# Side-chain changes in a minibinder against a YopX domain protein

The target is a YopX protein domain-containing protein from Bacillota.

Target sequence: MSLVEHTYRVFKSTWGIYIKIIAEHTSISNYNEQDGIIEVCEGLKLVFANKQIVGEDTIIDEDVIYLIEGLKKVSGQILSNSKYEKNTIIVIHSINIAPCDFQEEGLVAAMIEWASIAFGFEVPPIDVAFNKETNKYEFLY

Starting binder sequence: NTKEIDGYEVSVRKFRDKLAFRIKDDEGRLLDVIKDNGELRVEDNPFGRIENISLEYAKSLFEKAIQ

Backbone model:
Amino acid sequence: MSLVEHTYRVFKSTWGIYIKIIAEHTSISNYNEQDGIIEVCEGLKLVFANKQIVGEDTIIDEDVIYLIEGLKKVSGQILSNSKYEKNTIIVIHSINIAPCDFQEEGLVAAMIEWASIAFGFEVPPIDVAFNKETNKYEFLY
Amino acid sequence: NTKEIDGYEVSVRKFRDKLAFRIKDDEGRLLDVIKDNGELRVEDNPFGRIENISLEYAKSLFEKAIQ
């Protein structure tokens, strides 16, 4: 079990997106902590190694759905490339953000890129554009 | 909300219960400041940093930007 660090960054406007994920994966059977385990899909779970997610440099509980969305989009590729197959749990150790460079939807892209690196599969580049009228990044999957 | 003040591009956005201010110079370098409970602090930013303006001057730019 080894940690994988990935930084997602984009800067196409006055504001950017910066998200750093440090996480690892192991078998569900080997994971002893029981609180806060999230079902992503059959055979794939997500958990935070530390319960203190809330803070200035990290995400809040309301943001977690975006991580789940990202993992769902690539769950088949995760499970196909995991040596634990349909017995895989992803353990997030930290997510770091920059207060001036954050949009929750970026967590979807960041999580997908992390998974592609951690499990060794390729994903198409995720198209991202900045919409000046809404002052938001828009992602095309 | 973005304004040009003294040749700087000054942007203001809300981040949770705080205000985030970004000053951008003509070379694209940034200075980020967070206002939290009335206190201003400089934040690290991942894209570059302006090194030649004081926090007092930056505060004046932020005051003008929120008017």

All structures and binding outcomes described here are computed predictions, and none has been tested by experiment.

## 1. R13M, F15R and I34V

The starting binder is the first reference, the design against which changes are judged. On its second strand, R13 lies against target W15 and hydrogen-bonds to the target F102 backbone, while F15 covers target I97, P99 and F102. Binder I34, on strand 4, also meets target P99. Assessed with R13M, F15R and I34V, the binder is predicted to underperform the reference, which stays. No reliable bound arrangement emerges, although putting a charge on a nonpolar patch is a plausible cost.

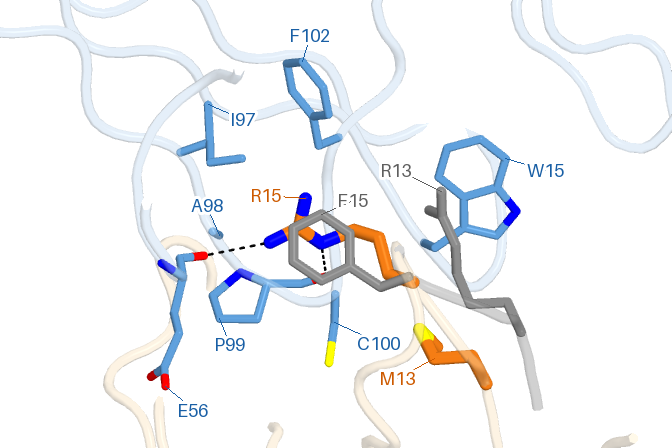
F15R and R13M near target W15, I97, P99 and F102, with old side chains gray, new ones orange and target residues blue. Here and below, any dashes link polar atoms that lie close in one sampled model; some don't hold up in repeat predictions, and the text doesn't count them.

## 2. K18S and E43I

Binder K18, on strand 3, forms a salt bridge with target E56, while the binder's loop residue E43 holds a like charge near that same glutamate. With K18S and E43I set against the reference, the predicted advantage goes to the variant, which becomes the new reference. S18 makes no lasting contact, but I43 rests on target P99. Exchanging repulsion for nonpolar contact probably outweighs the lost salt bridge, though neither change is tested alone.

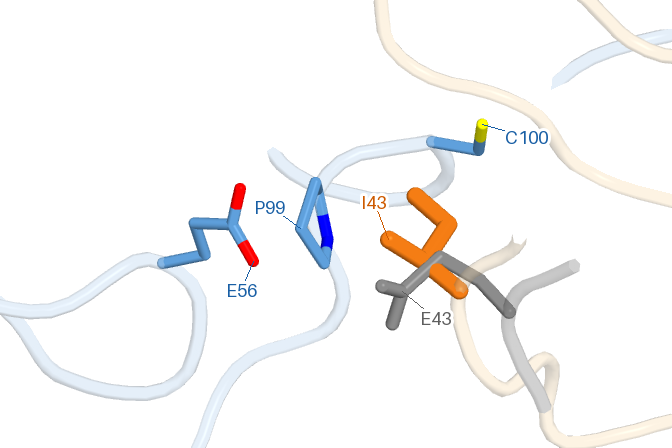
E43I beside target E56, P99 and C100.

## 3. R13K, F21N and N45T

Binder R13 engages target W15 and F102, F21 on strand 3 only grazes target W15 and C100, and loop residue N45 has no consistent partner. The R13K, F21N and N45T variant looks like a far worse binder in prediction and is dropped. It cannot be placed on the target with confidence. Asparagine is polar and a poor strand former, so F21N may weaken the binder's own fold.

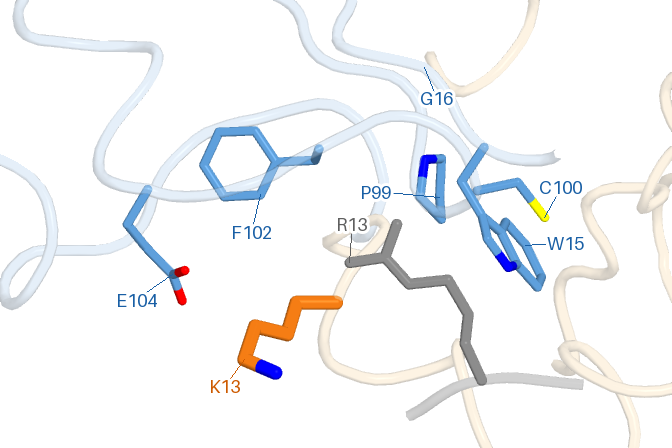
R13K laid onto the earlier design's pose, near target W15, C100 and F102.

## 4. V12L and R16M

Binder V12, on strand 2, skims target W15. The binder's loop residue R16 hydrogen-bonds to the backbone of target G55 and T58, leans on target I60 and pairs with target D63. Relative to the reference, V12L with R16M is predicted to bind worse and is not kept. Its bound position is uncertain, but methionine cannot reproduce arginine's polar interactions, which may explain the decline.

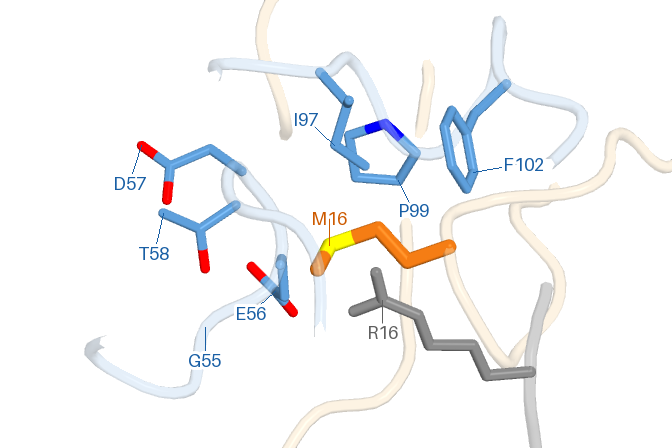
R16M laid onto the earlier design's pose, near target G55, E56 and T58.

## 5. F15Y, F21R and P46A

Binder F15 sits on target I97, P99 and F102, F21 hardly reaches the target, and loop residue P46 meets target Y18 and D101. On assessment, F15Y, F21R and P46A leave predicted binding far below the reference, and all are discarded. No dependable complex is available to explain this. An added hydroxyl on a nonpolar patch, a new charge in strand 3 and a looser loop could each contribute.

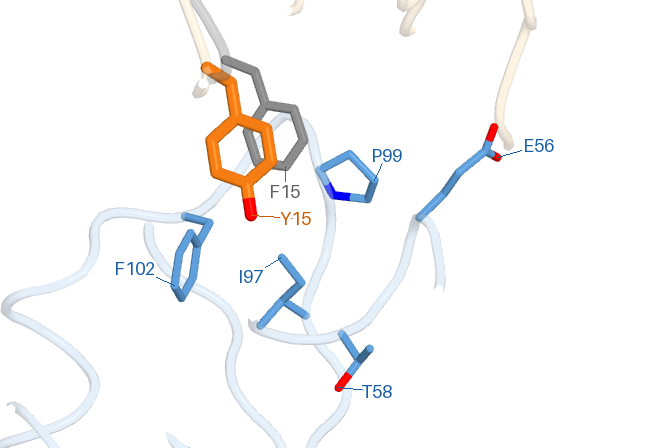
F15Y with target I97, P99 and F102.

## 6. S11A and F47W

Binder S11, on strand 2, touches target W15, and the binder's loop residue F47 lies against target F11 and D101. Between the reference and S11A with F47W, modelled binding favors the variant, and both changes are carried forward.

A11 stays on target W15. W47 keeps the old partners, extends to target R9 and V10, and hydrogen-bonds to target D101. Elsewhere, binder E9 and R22 gain contacts with target T14, while binder R13 loses its bond to target F102 and binder R16 leaves target I60 and D63. The larger indole ring, with its hydrogen-bond donor, is a likely benefit, although alanine may share the credit.

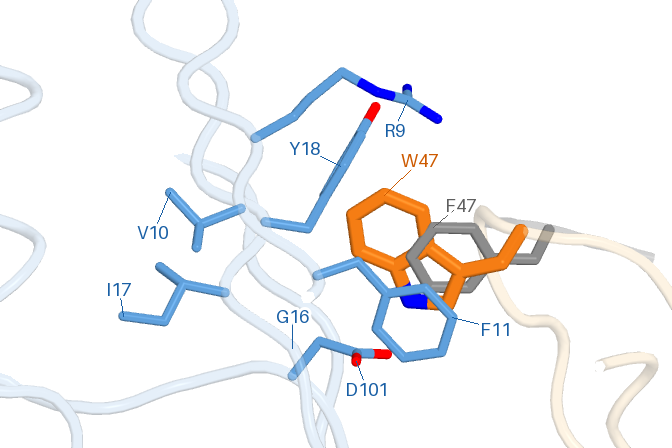
F47W among target R9, V10, F11 and D101.

## 7. R22I and D32Y

Binder R22, on strand 3, lies along target T14 and W15, hydrogen-bonds to the former's backbone and forms a salt bridge with target D101. Binder D32, on strand 4, touches target C100 near the like charge of target D101. The R22I and D32Y variant looks much worse in predicted binding, so the reference stands.

I22 preserves only the packing, while Y32 contacts target C100 and hydrogen-bonds to target D101. Among other shifts, binder E9 loses its bond to target T14. The gains apparently fail to repay the loss of arginine's polar interactions.

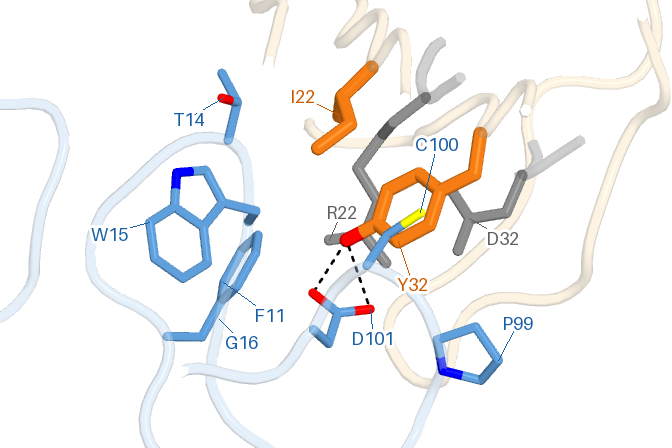
R22I and D32Y with target T14, W15, C100 and D101.

## 8. V12I, R13K and A65L

Binder R13 now rests on target W15 and hydrogen-bonds to the target C100 backbone. Binder V12 is marginal to the interface, and A65, in the helix, makes no persistent contact. Relative to the reference, V12I, R13K and A65L are together expected to bind better, and this design takes its place.

K13 keeps arginine's contacts and adds packing against target C100, I12 and L65 gain no partners, and binder W47 leaves target V10. Either a closer lysine fit or a steadier fold could be responsible. The result also suggests that design 3 suffered from its other changes, although the background differs.

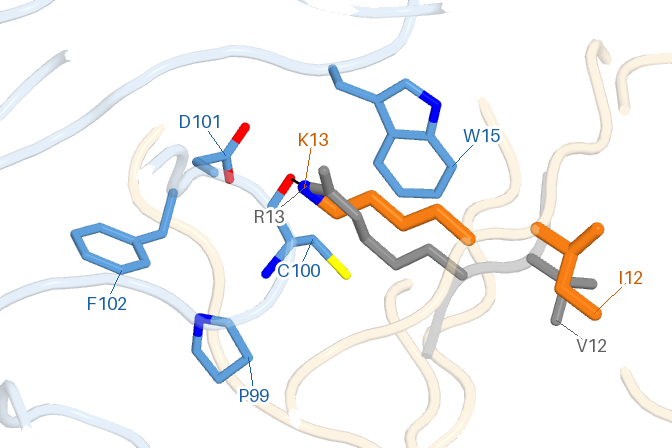
R13K and V12I near target W15 and C100.

## 9. F15R and R16I

Binder F15 now covers target E56, I97 and P99, and binder R16 bonds to the backbone of target G55 and T58. Assessed with F15R and R16I, the binder is predicted to fall short of the reference and is set aside. R15 hydrogen-bonds to the target P99 backbone but lacks the ring's packing, and I16 finds no stable partner. The new bond seems a poor exchange for those losses.

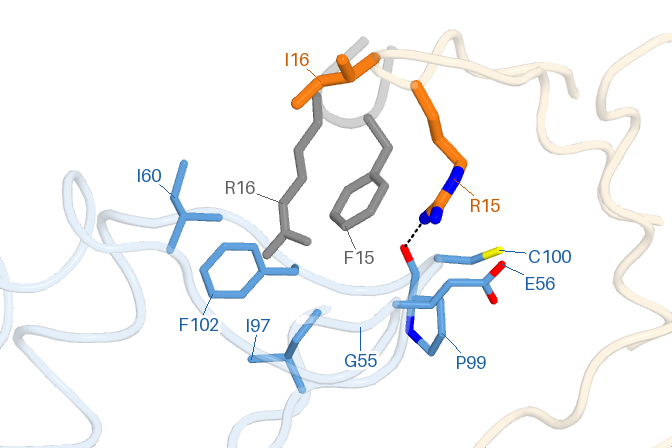
F15R and R16I with target G55, E56, I97 and P99.

## 10. F15G, R16Y and W47F

This design alters the same neighboring pair along with binder W47, which contacts target R9, F11 and D101. In F15G, R16Y and W47F versus the reference, the reference keeps a large predicted advantage. The variant has no trustworthy placement on the target. Removing a ring, an arginine and an indole donor probably weakens several parts of the interface at once.

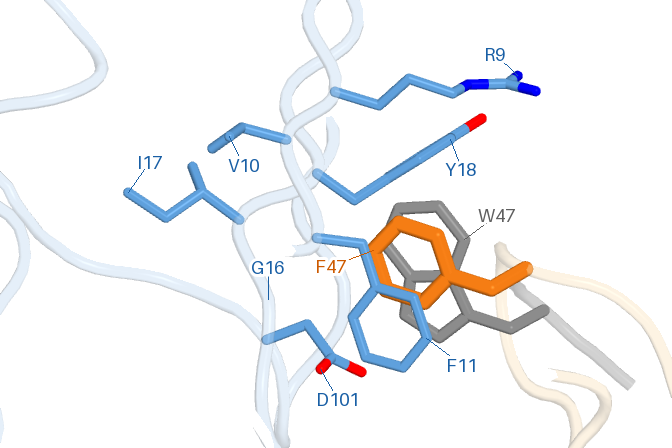
W47F beside target R9, F11 and D101.

## 11. K13Y and L30H

Binder K13 packs against target W15 and C100 and bonds to the latter's backbone, while binder L30, on strand 4, brushes target F11. The K13Y and L30H variant looks like a far poorer binder when modelled and is rejected. H30 settles on target F11. Y13 retains target W15 but trades target C100 for a backbone bond to target T14. Binder E9 and A11 lose their contacts, suggesting that the bulky ring disturbs the seating of strand 2.

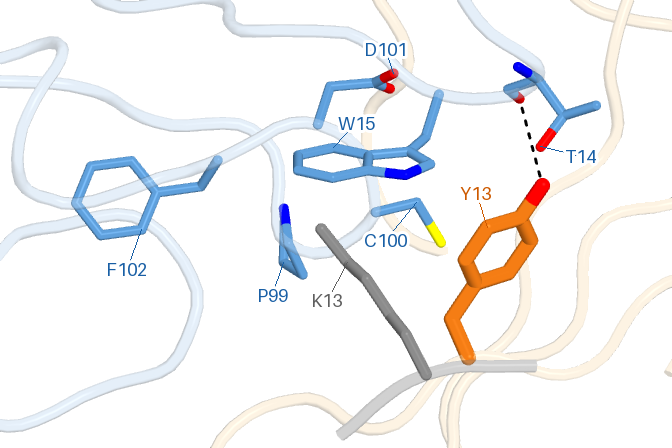
K13Y with target T14, W15 and C100.

## 12. F15I and R22Y

Binder F15 occupies the patch around target P99, and binder R22 links target T14, W15 and D101. Relative to the reference, F15I with R22Y is predicted to bind far worse, and neither change is retained. The new contacts cannot be established. Isoleucine lacks a flat ring and tyrosine cannot form the salt bridge, so both may hurt.

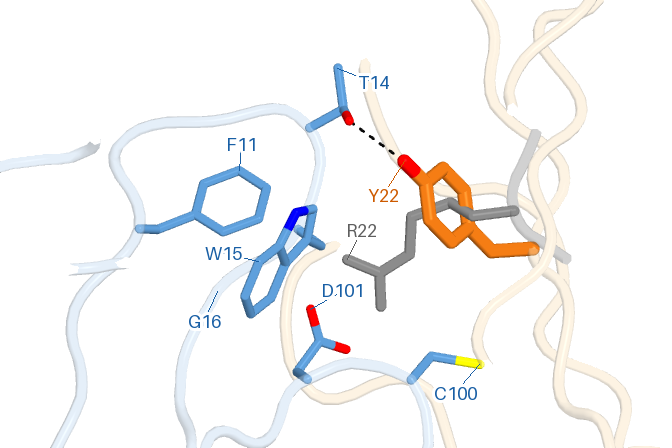
R22Y near target T14, W15 and D101.

## 13. F15V and R41E

Binder R41, on strand 5, forms a salt bridge with target E56, which binder F15 also touches. Assessed together, F15V and R41E underperform in computed binding, leaving the reference unchanged. V15 scarcely reaches target P99 and C100, E41 has no steady partner, and binder I43 loses target P99. New contacts with target F11 and G16 apparently cannot offset a smaller nonpolar side chain and a reversed charge.

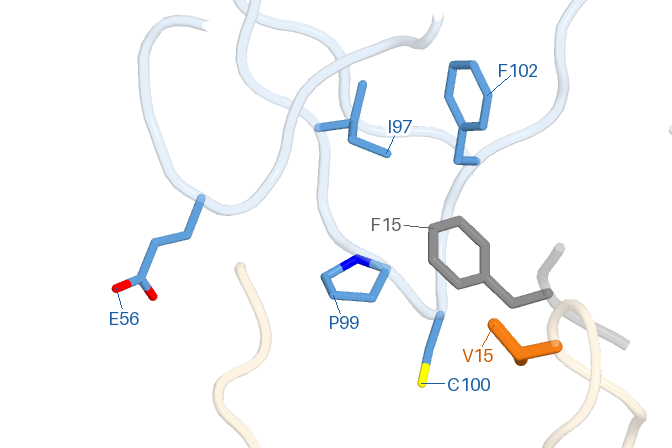
F15V with target E56, I97 and P99.

## 14. F15Q and I43L

Binder F15 and I43 both press against target P99. Comparing F15Q and I43L with the reference gives the predicted advantage to the reference, which is retained. Both new side chains make only glancing contact, and binder R16 exchanges its backbone bonds for packing on target I60. Poorer coverage of the target's proline is a reasonable explanation.

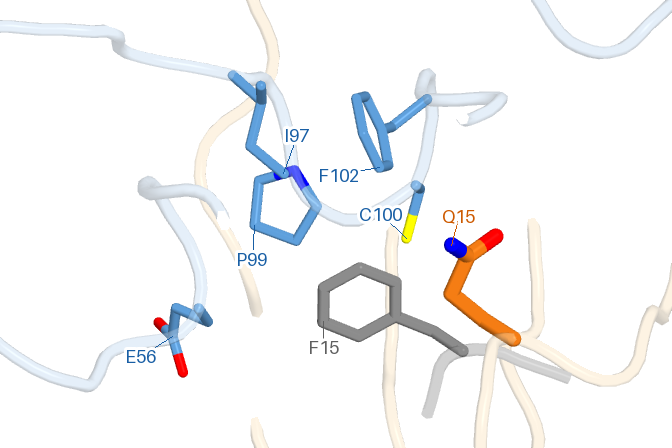
F15Q beside target P99, C100 and F102.

## 15. F15N and W47D

Binder F15 and W47 place aromatic rings on separate patches, around target P99 and target F11 respectively. The F15N and W47D variant looks like a much weaker binder in prediction and goes no further. N15 hydrogen-bonds to the target P99 backbone and D47 pairs with target R9, while binder R16 loses its backbone bonds. Small polar groups seem unable to replace broad ring surfaces here, even when they find partners.

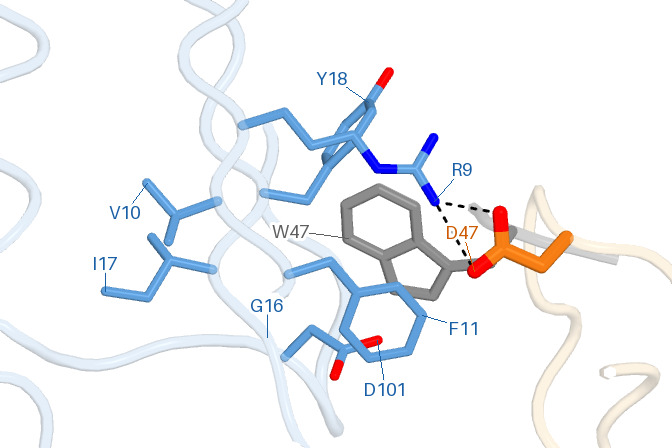
W47D among target R9, F11 and D101.

## 16. I12R, R16V and A20G

Binder I12 and A20, the latter on strand 3, lightly touch target W15, while binder R16 holds the backbone of target G55 and T58. Relative to the reference, I12R, R16V and A20G are expected to bind far worse and are abandoned. The bound geometry is unresolved. Valine's side chain cannot donate hydrogen bonds, and the other changes may destabilize the binder's sheet.

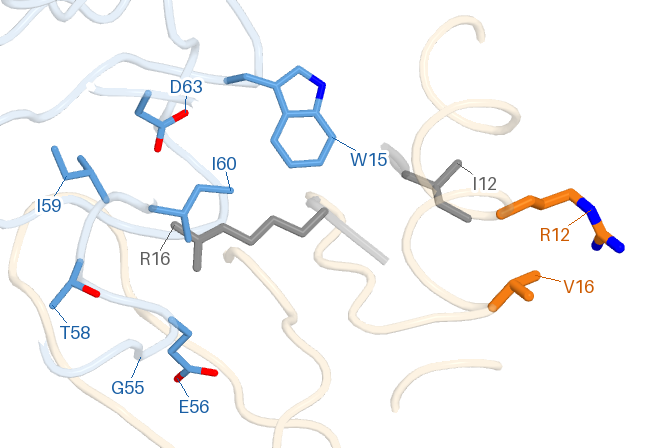
R16V and I12R laid onto the earlier design's pose, with target W15, G55 and T58.

## 17. A11G, A20L and R22Q

Binder A11 rests on target W15, binder A20 grazes target W15 and C100, and binder R22 engages target T14, W15 and D101. Assessed with A11G, A20L and R22Q, the binder is predicted to trail the reference by a wide margin and is not adopted. L20 gains packing on target P99 and C100, but G11 nearly loses target W15, and Q22 packs without the hydrogen bond or salt bridge. As in design 7, added packing seems not to replace those polar interactions.

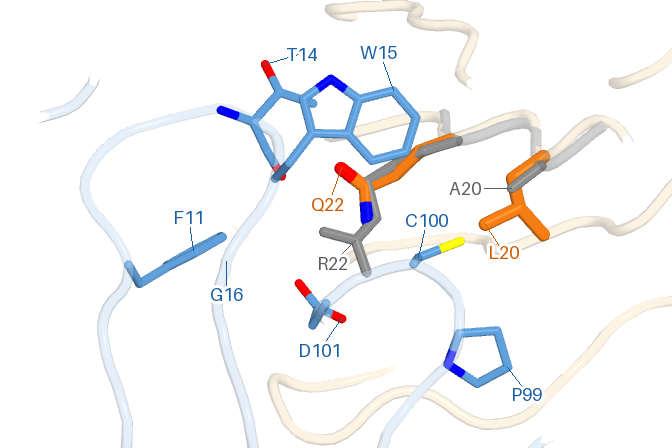
R22Q and A20L with target T14, W15, P99, C100 and D101.

## 18. I12F and K24Q

Binder I12 skims target W15, and binder K24, on strand 3, just reaches target S13. I12F with K24Q versus the reference is roughly a tie in predicted binding, so the reference stays. F12 remains at the fringe of target W15, Q24 brushes target F11, and binder E9 loses its packing on target T14. Both changed positions are probably too peripheral for these substitutions to matter much.

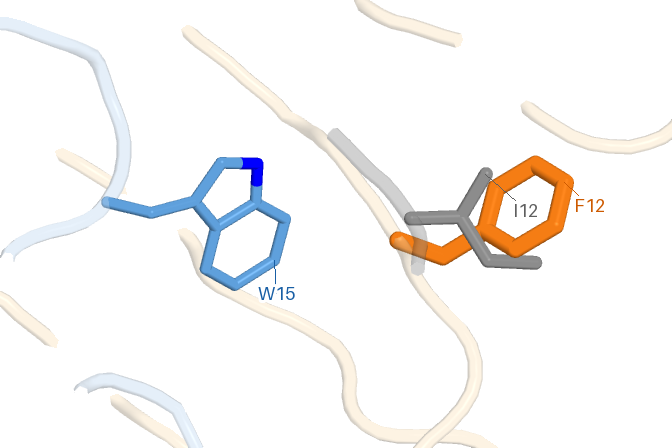
I12F near target W15.

## What the predictions favor

The best design overall is design 8, which carries S11A, V12I, R13K, K18S, E43I, F47W and A65L. Its interface is modelled with confidence, and it is predicted to bind far better than the starting binder.

Final binder sequence: NTKEIDGYEVAIKKFRDSLAFRIKDDEGRLLDVIKDNGELRVIDNPWGRIENISLEYAKSLFEKLIQ

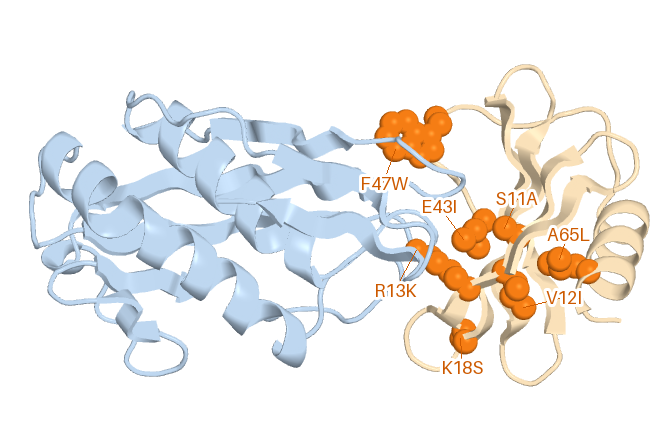
The whole final complex, with the target pale blue, the binder pale orange and side chains that differ from the start as orange spheres.

Because every design combines changes, preferences at single positions are inferences. The predictions favor nonpolar coverage of the target's loops: phenylalanine at binder position 15 and isoleucine at 43 around target P99, and tryptophan at 47 against target R9, F11 and D101. Beside target W15, they favor alanine at binder position 11 and a slender, positively charged side chain at 13 that can reach the target C100 backbone.

Arginines supply much of the polar interface. Binder R16 bonds to the backbone of target G55 and T58, binder R22 joins target T14 and D101, and binder R41 pairs with target E56.

The predictions disfavor designs that replace binder F15, R16 or R22, place acidic groups near target E56, introduce glycine into the strands, or make binder F21 polar. A new hydrogen bond or salt bridge appears insufficient when it costs aromatic packing, as does extra packing when it costs a well-placed arginine.